Our target was a CHRD domain-containing protein from Acidobacteriota, possibly just one domain of it.

Target sequence: MKRLSVPVVAILLLAAACTKNSTSATTTPATAANPTFTAALSPANEVPPVTNAESGVSGTANITFVTTKDAAGNITSATVTFAVTLGGFPAGSAINIAHIHEGPSTCVCPVVVNTTLGPGDVTVANGLTSFTKTVSAAADVTQRILANPSGFYFNVHSTLNPGGVARGTLVKLG

Starting minibinder: MSKDFDIEFKSDENVTFLRIKKGDTTITLQLSKNDDGYYILEFIKDGPKKTEGDEIEVDEEEYEKIKKILRELYELISKL

Predicted structure:
Amino acid sequence: MKRLSVPVVAILLLAAACTKNSTSATTTPATAANPTFTAALSPANEVPPVTNAESGVSGTANITFVTTKDAAGNITSATVTFAVTLGGFPAGSAINIAHIHEGPSTCVCPVVVNTTLGPGDVTVANGLTSFTKTVSAAADVTQRILANPSGFYFNVHSTLNPGGVARGTLVKLG
Amino acid sequence: MSKDFDIEFKSDENVTFLRIKKGDTTITLQLSKNDDGYYILEFIKDGPKKTEGDEIEVDEEEYEKIKKILRELYELISKL
Repeated sequence: MKRLSVPVVAILLLAAACTKNSTSATTTPATAANPTFTAALSPANEVPPVTNAESGVSGTANITFVTTKDAAGNITSATVTFAVTLGGFPAGSAINIAHIHEGPSTCVCPVVVNTTLGPGDVTVANGLTSFTKTVSAAADVTQRILANPSGFYFNVHSTLNPGGVARGTLVKLG
Repeated sequence: MSKDFDIEFKSDENVTFLRIKKGDTTITLQLSKNDDGYYILEFIKDGPKKTEGDEIEVDEEEYEKIKKILRELYELISKL
């Protein structure tokens, strides 16, 4: 019983592709080598959309892959680090699990990467939470995410919203 | 270690969570509800080469049966 809805997605930041370059004093070579994605997390994107006390939640997931490749350049393994920050929770909120799903953010689509977050692993305090998780990701799914990040979304589940409190499509960062 | 299974179980009024690890494979089941009558069962398999998972909406009767089944499954596996 999956529902589709037409989301109003507050996606931003695609335009500011400065030709940047490192005038910054610290360049982090690992950052330049490690593909990174962001997801702008919104309850309005949920399926069904969140209309209860958690409808004011918002945040960001930063998702960074480190890959290993064979001599032909094919990905053979990957790890992925999730750095997630969310705010706007009412008192008593709890988050439980979080995943990357393959599909448009308007669907309830299969899980392809599990953060391994579980109930009680993080605290929501003063309406805020953040967590970092590093896990293995399958080579084939990693290749598909790197090739087409907009075909994937990140979803965080809460006790009050078991189908998800906030989700967002993956967007390549820089 | 060689009992074959590492197992984690948590359950409260709104969430029943069971995670079973054997070797390089982890199965996660989470059954959840909210006060608006929305009930979700999630299943995730993390294998050495692939993660697969999905979620399904269930009704209240299914929720109560699955909640009982997950606790019984935890108790059985804990005896292996």

Every structure and outcome here was computed rather than measured, so each statement about binding is a prediction.

## Round 1: position 30

We began with glutamine 30 to tyrosine, on the binder's third strand, where the glutamine rested against the target's Ile97. What happened to predicted binding was that it went up sharply, and this design became the incumbent.

Tyr30 kept that contact and also lay against the target's Asn96, hydrogen bonding to it. A broad aromatic ring probably covered this patch better than a slender amide. Elsewhere, the binder's Glu8 came near the like-charged Asp121 of the target.

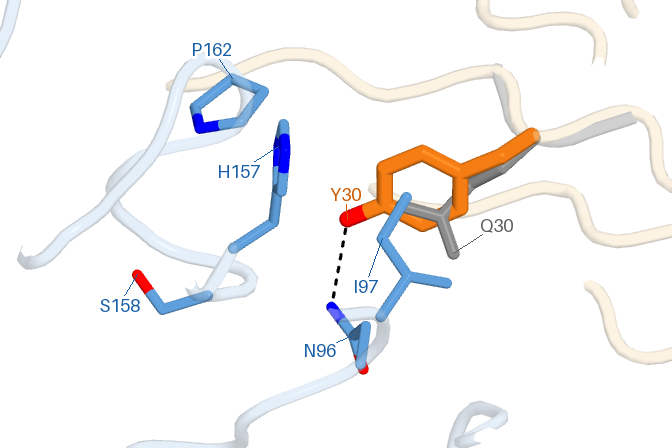
Glutamine 30 to tyrosine near the target's Asn96 and Ile97, with the old side chain gray, the new one orange and target residues blue. Here and below, any dashes link polar atoms that lie close in one sampled model; the description keeps to bonds found in a majority of the models.

## Round 2: position 42

Next came glutamate 42 to arginine, on the binder's fourth strand, where the glutamate hydrogen bonded to the target's His99. Once this edit was made, the binder was predicted to grip far more loosely than the incumbent.

Arg42 only grazed His99 and its neighbors, and the binder shifted on the target. A carboxylate can accept a hydrogen bond from histidine, and the longer, positive arginine apparently could not fill that role.

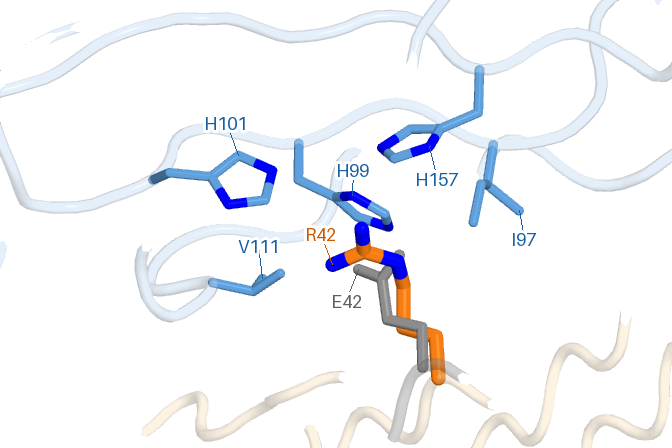
Glutamate 42 to arginine among the target's Ile97, His99, His101, Val111 and His157.

## Round 3: positions 42, 62 and 66

Glutamate 42 to arginine returned, again replacing the partner of the target's His99, along with glutamate 62 to lysine and isoleucine 66 to phenylalanine, both in the binder's helix and without lasting target contact. Where these edits were made, predicted affinity fell steeply.

Arg42 now hydrogen bonded to the target's His157, while the helix positions still contributed no contact. That new bond seemed a poor substitute for the old one.

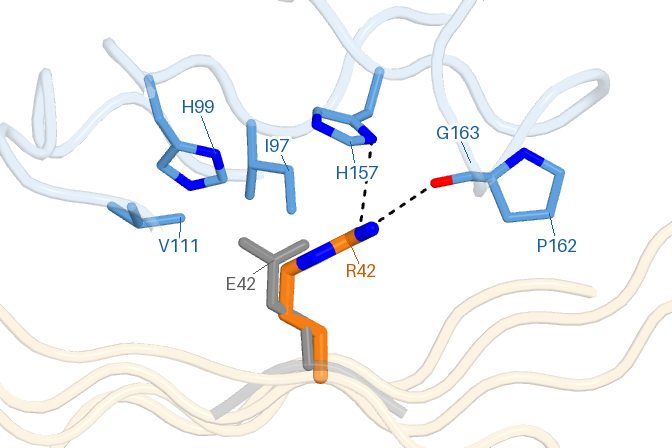
Glutamate 42 to arginine near the target's His99 and His157.

## Round 4: positions 42, 52 and 62

Here glutamate 42 to arginine came with glutamate 52 to aspartate and glutamate 62 to tyrosine. The binder's Glu42 bonded to the target's His99, Glu52 brushed its Val111, and Glu62 made no regular contact. Predicted binding went far down.

No reliable bound arrangement emerged. Arginine alone had already been costly, so we could say little about its companions.

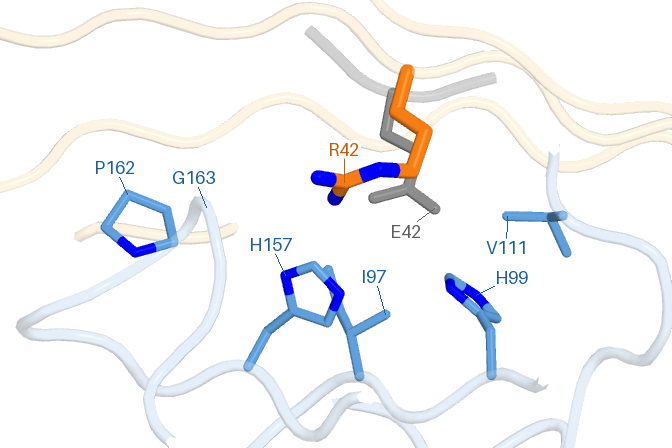
Glutamate 42 to arginine with the target's Ile97, His99, Val111 and His157.

## Round 5: positions 15, 52 and 66

This round combined valine 15 to leucine, glutamate 52 to methionine and isoleucine 66 to valine. Val15, on the binder's second strand, leaned on the target's Thr159, Glu52 skimmed its Val111, and Ile66 stayed clear. With these edits, the modeled grip was looser than the incumbent's.

Leu15 lay against the target's Pro119 instead, and the binder's Asn14 lost touch with Thr159, while the other edited positions gained nothing. Leaving Thr159 may have hurt, but the edits were not separated.

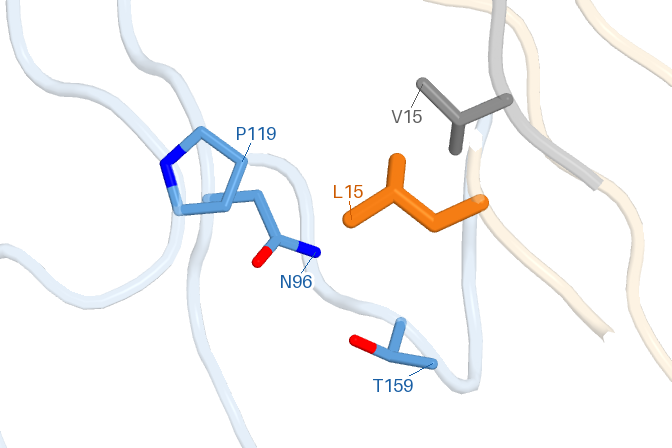
Valine 15 to leucine near the target's Asn96, Pro119 and Thr159.

## Round 6: position 33

Then came lysine 33 to threonine, on the binder's third strand, where the lysine hardly reached the target's Thr159 and Pro162. Predicted affinity climbed, and this became the incumbent.

Thr33 was just as peripheral, and the binder's Arg19 even lost its hydrogen bond to the backbone of the target's Leu117. The contacts did not explain the gain, though threonine's preference for strands may have helped.

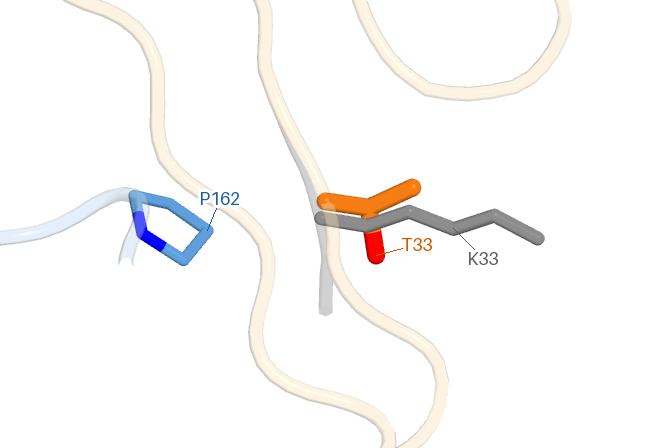
Lysine 33 to threonine beside the target's Pro162.

## Round 7: position 49

Lysine 49 to leucine changed a binder loop residue that lightly brushed the target's Ala138 and Asp140. What happened to predicted binding was that it stayed put, and so did the incumbent.

Leu49 only grazed Ala138. This position probably sat too far out for its charge to matter much.

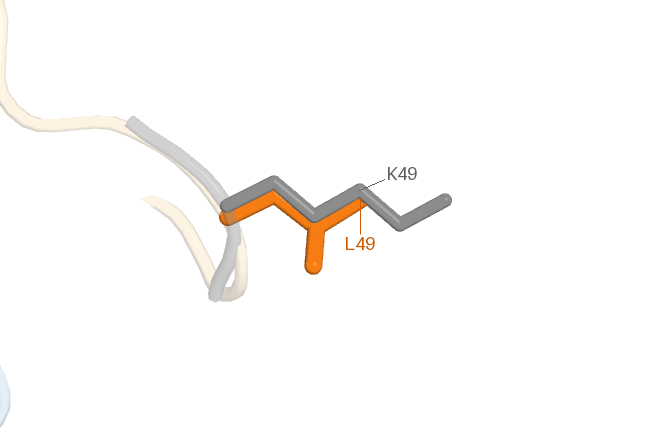
Lysine 49 to leucine, with no target residue near enough to be drawn.

## Round 8: position 10

Lysine 10 to arginine took us to the binder's first strand. The lysine lay against the target's Pro119, hydrogen bonded to its backbone and formed a salt bridge with Asp121. Once the edit was made, the binder was expected to grip about as tightly as the incumbent, which we kept.

Arg10 retained only the packing against Pro119. The lysine's polar links were apparently dispensable, at least with another long, positive side chain in its place.

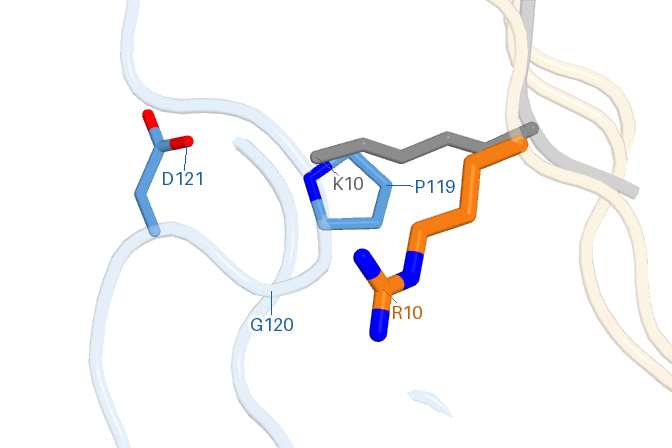
Lysine 10 to arginine beside the target's Pro119, Gly120 and Asp121.

## Round 9: positions 17, 40 and 49

Now we had phenylalanine 17 to leucine, isoleucine 40 to arginine and lysine 49 to arginine. The binder's Phe17 covered the target's Gly118 and Pro119, Ile40 sat against its Pro162, and Lys49 was at the fringe. Where these edits were made, predicted affinity dropped sharply.

The complex could not be modeled with confidence. Removing a ring from one proline or bringing a charge to the other could each have been responsible.

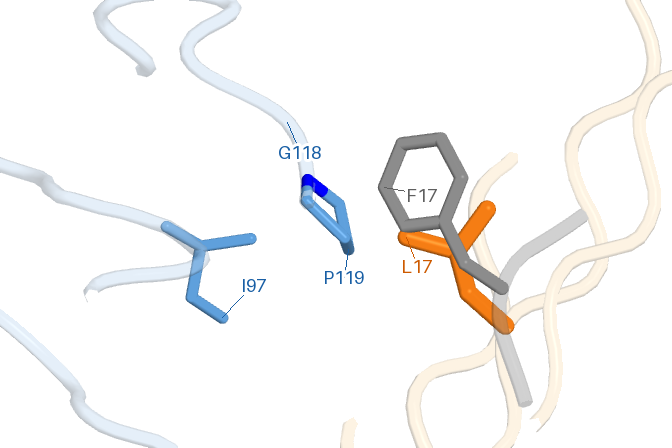
Phenylalanine 17 to leucine near the target's Ile97, Gly118 and Pro119.

## Round 10: positions 16, 17 and 55

The edits here were threonine 16 to tyrosine, phenylalanine 17 to lysine and glutamate 55 to serine. The binder's Thr16 had no lasting contact, Phe17 lay over the target's Gly118 and Pro119, and Glu55 touched its Val108. Predicted binding went down a long way.

Again there was no dependable placement. Flat rings suit glycine and proline surfaces, so losing Phe17 was a plausible cause, though it was never changed alone.

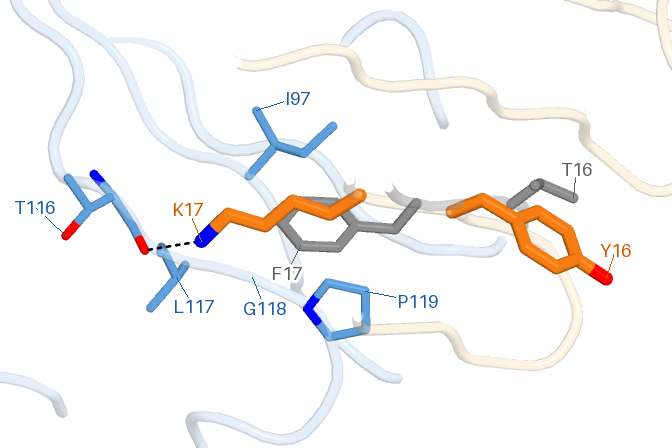
Threonine 16 to tyrosine and phenylalanine 17 to lysine near the target's Ile97 and Thr116 through Pro119.

## Round 11: position 22

Lysine 22 to tyrosine altered a residue on the binder's second strand that made no persistent target contact. With this edit, the binder was predicted to hold on more loosely than the incumbent.

Tyr22 did not engage the target either, so the contacts left this loss unexplained.

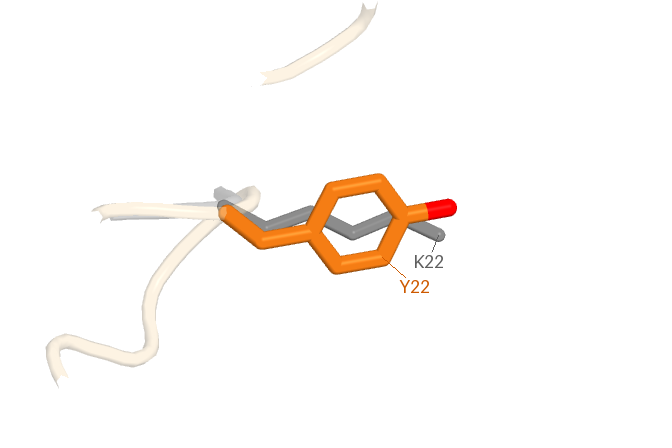
Lysine 22 to tyrosine, with no target residue close enough to appear.

## Round 12: position 42

Glutamate 42 to aspartate kept the charge but shortened the side chain that bonded to the target's His99. Where this edit was made, modeled affinity fell heavily.

Asp42 rested against the target's Ile97 and lacked the histidine bond. Charge alone seemed insufficient: the carboxylate probably needed glutamate's reach.

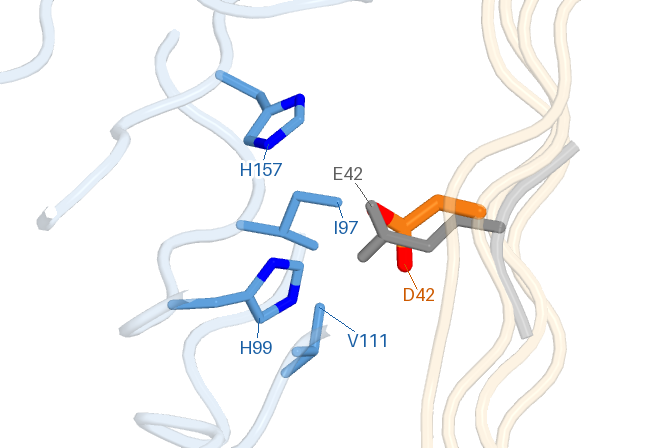
Glutamate 42 to aspartate near the target's Ile97, His99, Val111 and His157.

## Round 13: position 34

Next was asparagine 34 to glutamate, in a binder loop. The asparagine hydrogen bonded to the backbone of the target's Leu160 and nestled against Leu160 and Pro162. What happened to predicted binding was that it plunged.

The model offered no trustworthy complex. Glutamate is longer, charged and unable to donate a side-chain hydrogen bond as asparagine can, any of which might have spoiled the fit.

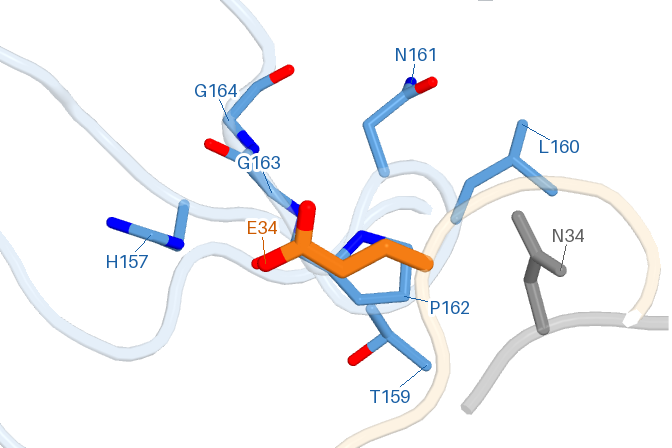
Asparagine 34 to glutamate, overlaid on the earlier design's pose, beside the target's Thr159 through Gly164.

## Round 14: positions 46, 51 and 53

This round made aspartate 46 to glutamine, threonine 51 to methionine and glycine 53 to tyrosine. The binder's Asp46 hydrogen bonded to the target's Asn114, Thr51 touched its Val112, and Gly53 paired backbone to backbone with its Val111. Once these edits were made, the predicted grip was looser than the incumbent's.

Gln46 bonded to the backbones of the target's Asn114 and Ser136, Met51 touched Val111 and Val112, and Tyr53 leaned on Val111 without the backbone pairing. The binder shifted, gaining contacts through its Asp12 and Glu13 but losing the hydrogen bonds from its Lys10 and Tyr30. Added bulk may have pried the paired strands apart, though no single edit could be blamed.

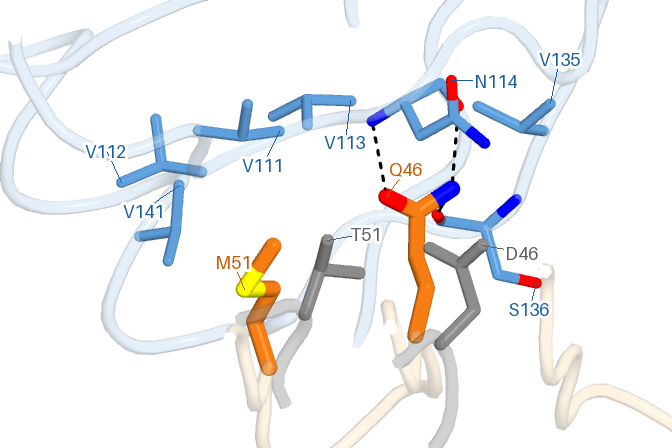
Aspartate 46 to glutamine and threonine 51 to methionine near the target's Val111 through Asn114 and Ser136.

## Round 15: position 14

Asparagine 14 to lysine changed a binder loop residue resting on the target's Thr159. Where this edit was made, predicted affinity slipped.

Lys14 still touched Thr159, but the binder's Asn34 lost its hydrogen bond to the target's Leu160 backbone. The cost may therefore have been indirect.

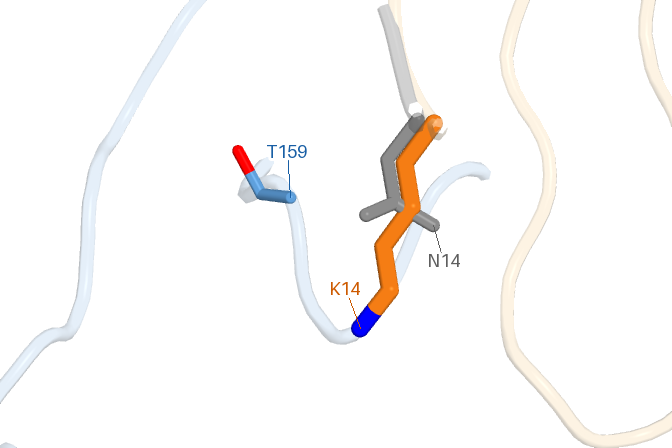
Asparagine 14 to lysine beside the target's Thr159.

## Round 16: positions 10, 38 and 42

Here we had lysine 10 to aspartate, tyrosine 38 to leucine and glutamate 42 to glutamine. The binder's Lys10 engaged the target's Pro119 and Asp121, Tyr38 lay against its Pro48 and Pro162, and Glu42 bonded to its His99. Predicted binding went down steeply.

No convincing bound structure was found. Each edit was suspect: one put a negative charge near Asp121, one took a ring from the prolines, and one neutralized the histidine's partner.

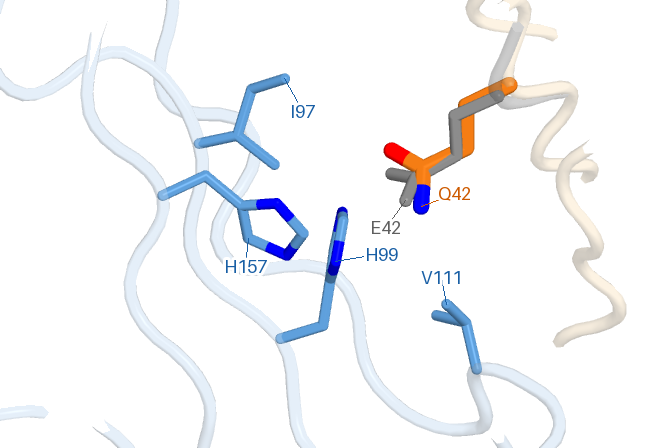
Glutamate 42 to glutamine near the target's Ile97, His99, Val111 and His157.

## Round 17: position 34

Asparagine 34 to leucine replaced the binder residue that touched the target's Leu160 and Pro162 and bonded to the Leu160 backbone. With this edit, the binder was expected to grip much more loosely than the incumbent.

It could not be reliably placed on the target. Leucine is uncharged and close to asparagine in size, so together with the glutamate result this pointed to a need for the amide's hydrogen bond.

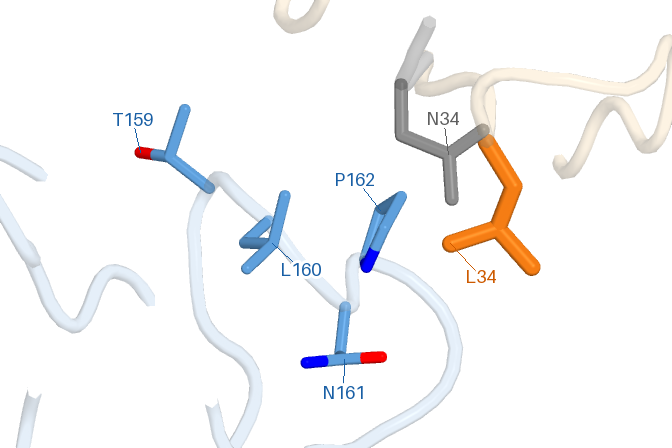
Asparagine 34 to leucine beside the target's Thr159, Leu160, Asn161 and Pro162.

## Round 18: positions 30, 44 and 49

This round joined tyrosine 30 to phenylalanine, isoleucine 44 to valine and lysine 49 to leucine. The binder's Tyr30 covered the target's Asn96 and Ile97 and bonded to Asn96, Ile44 touched its His99 and Asn114, and Lys49 remained peripheral. Where these edits were made, predicted affinity climbed, and all were carried forward.

Phe30 kept the packing without the hydrogen bond, suggesting that the ring was what counted. Val44 sat against the target's Val111 and Asn114, and Leu49 just brushed Ala138. Since Leu49 alone had been neutral, the gain more likely came from position 30, position 44 or both.

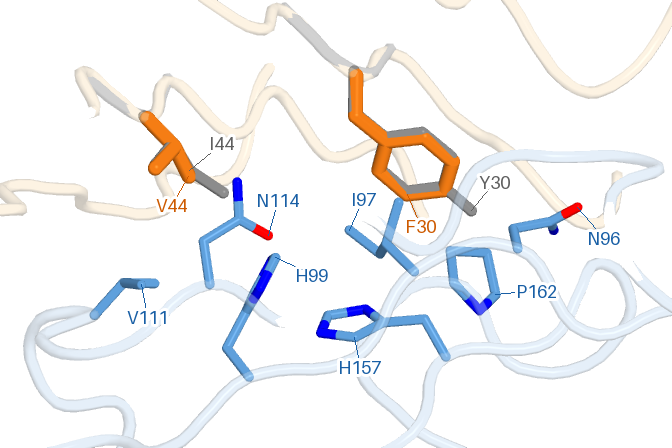
Tyrosine 30 to phenylalanine and isoleucine 44 to valine near the target's Asn96, Ile97, His99, Val111 and Asn114.

## What this target wants

That design was the best overall, predicted to bind far better than the start, and it carried Phe30, Thr33, Val44 and Leu49.

Final sequence: MSKDFDIEFKSDENVTFLRIKKGDTTITLFLSTNDDGYYILEFVKDGPLKTEGDEIEVDEEEYEKIKKILRELYELISKL

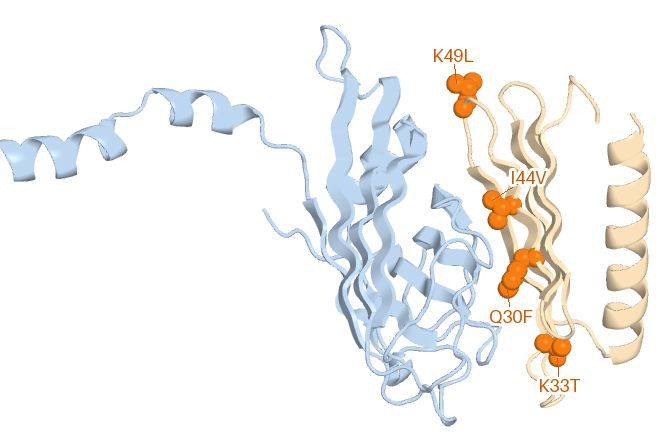
The final complex, with the target pale blue, the binder pale orange and side chains differing from the start as orange spheres.

The predictions most clearly favored an aromatic ring at binder position 30 over the target's Asn96 and Ile97, glutamate at 42 reaching its His99, and asparagine at 34 bonding to its Leu160 backbone. They also preferred threonine at binder position 33, asparagine at 14 and lysine at 22, for less obvious reasons. Lysine or arginine served at 10, and lysine or leucine at 49.

On evidence from combined edits only, they favored keeping the binder's Phe17 over the target's Gly118 and Pro119, Tyr38 and Ile40 against its Pro162, a small hydrophobic residue at 44, and Gly53 paired with its Val111.

What the predictions argued against was shortening Glu42 or reversing its charge, giving up the amide of Asn34 and, more tentatively, putting charges on the nonpolar proline contacts or crowding the strand pairing with bulky side chains.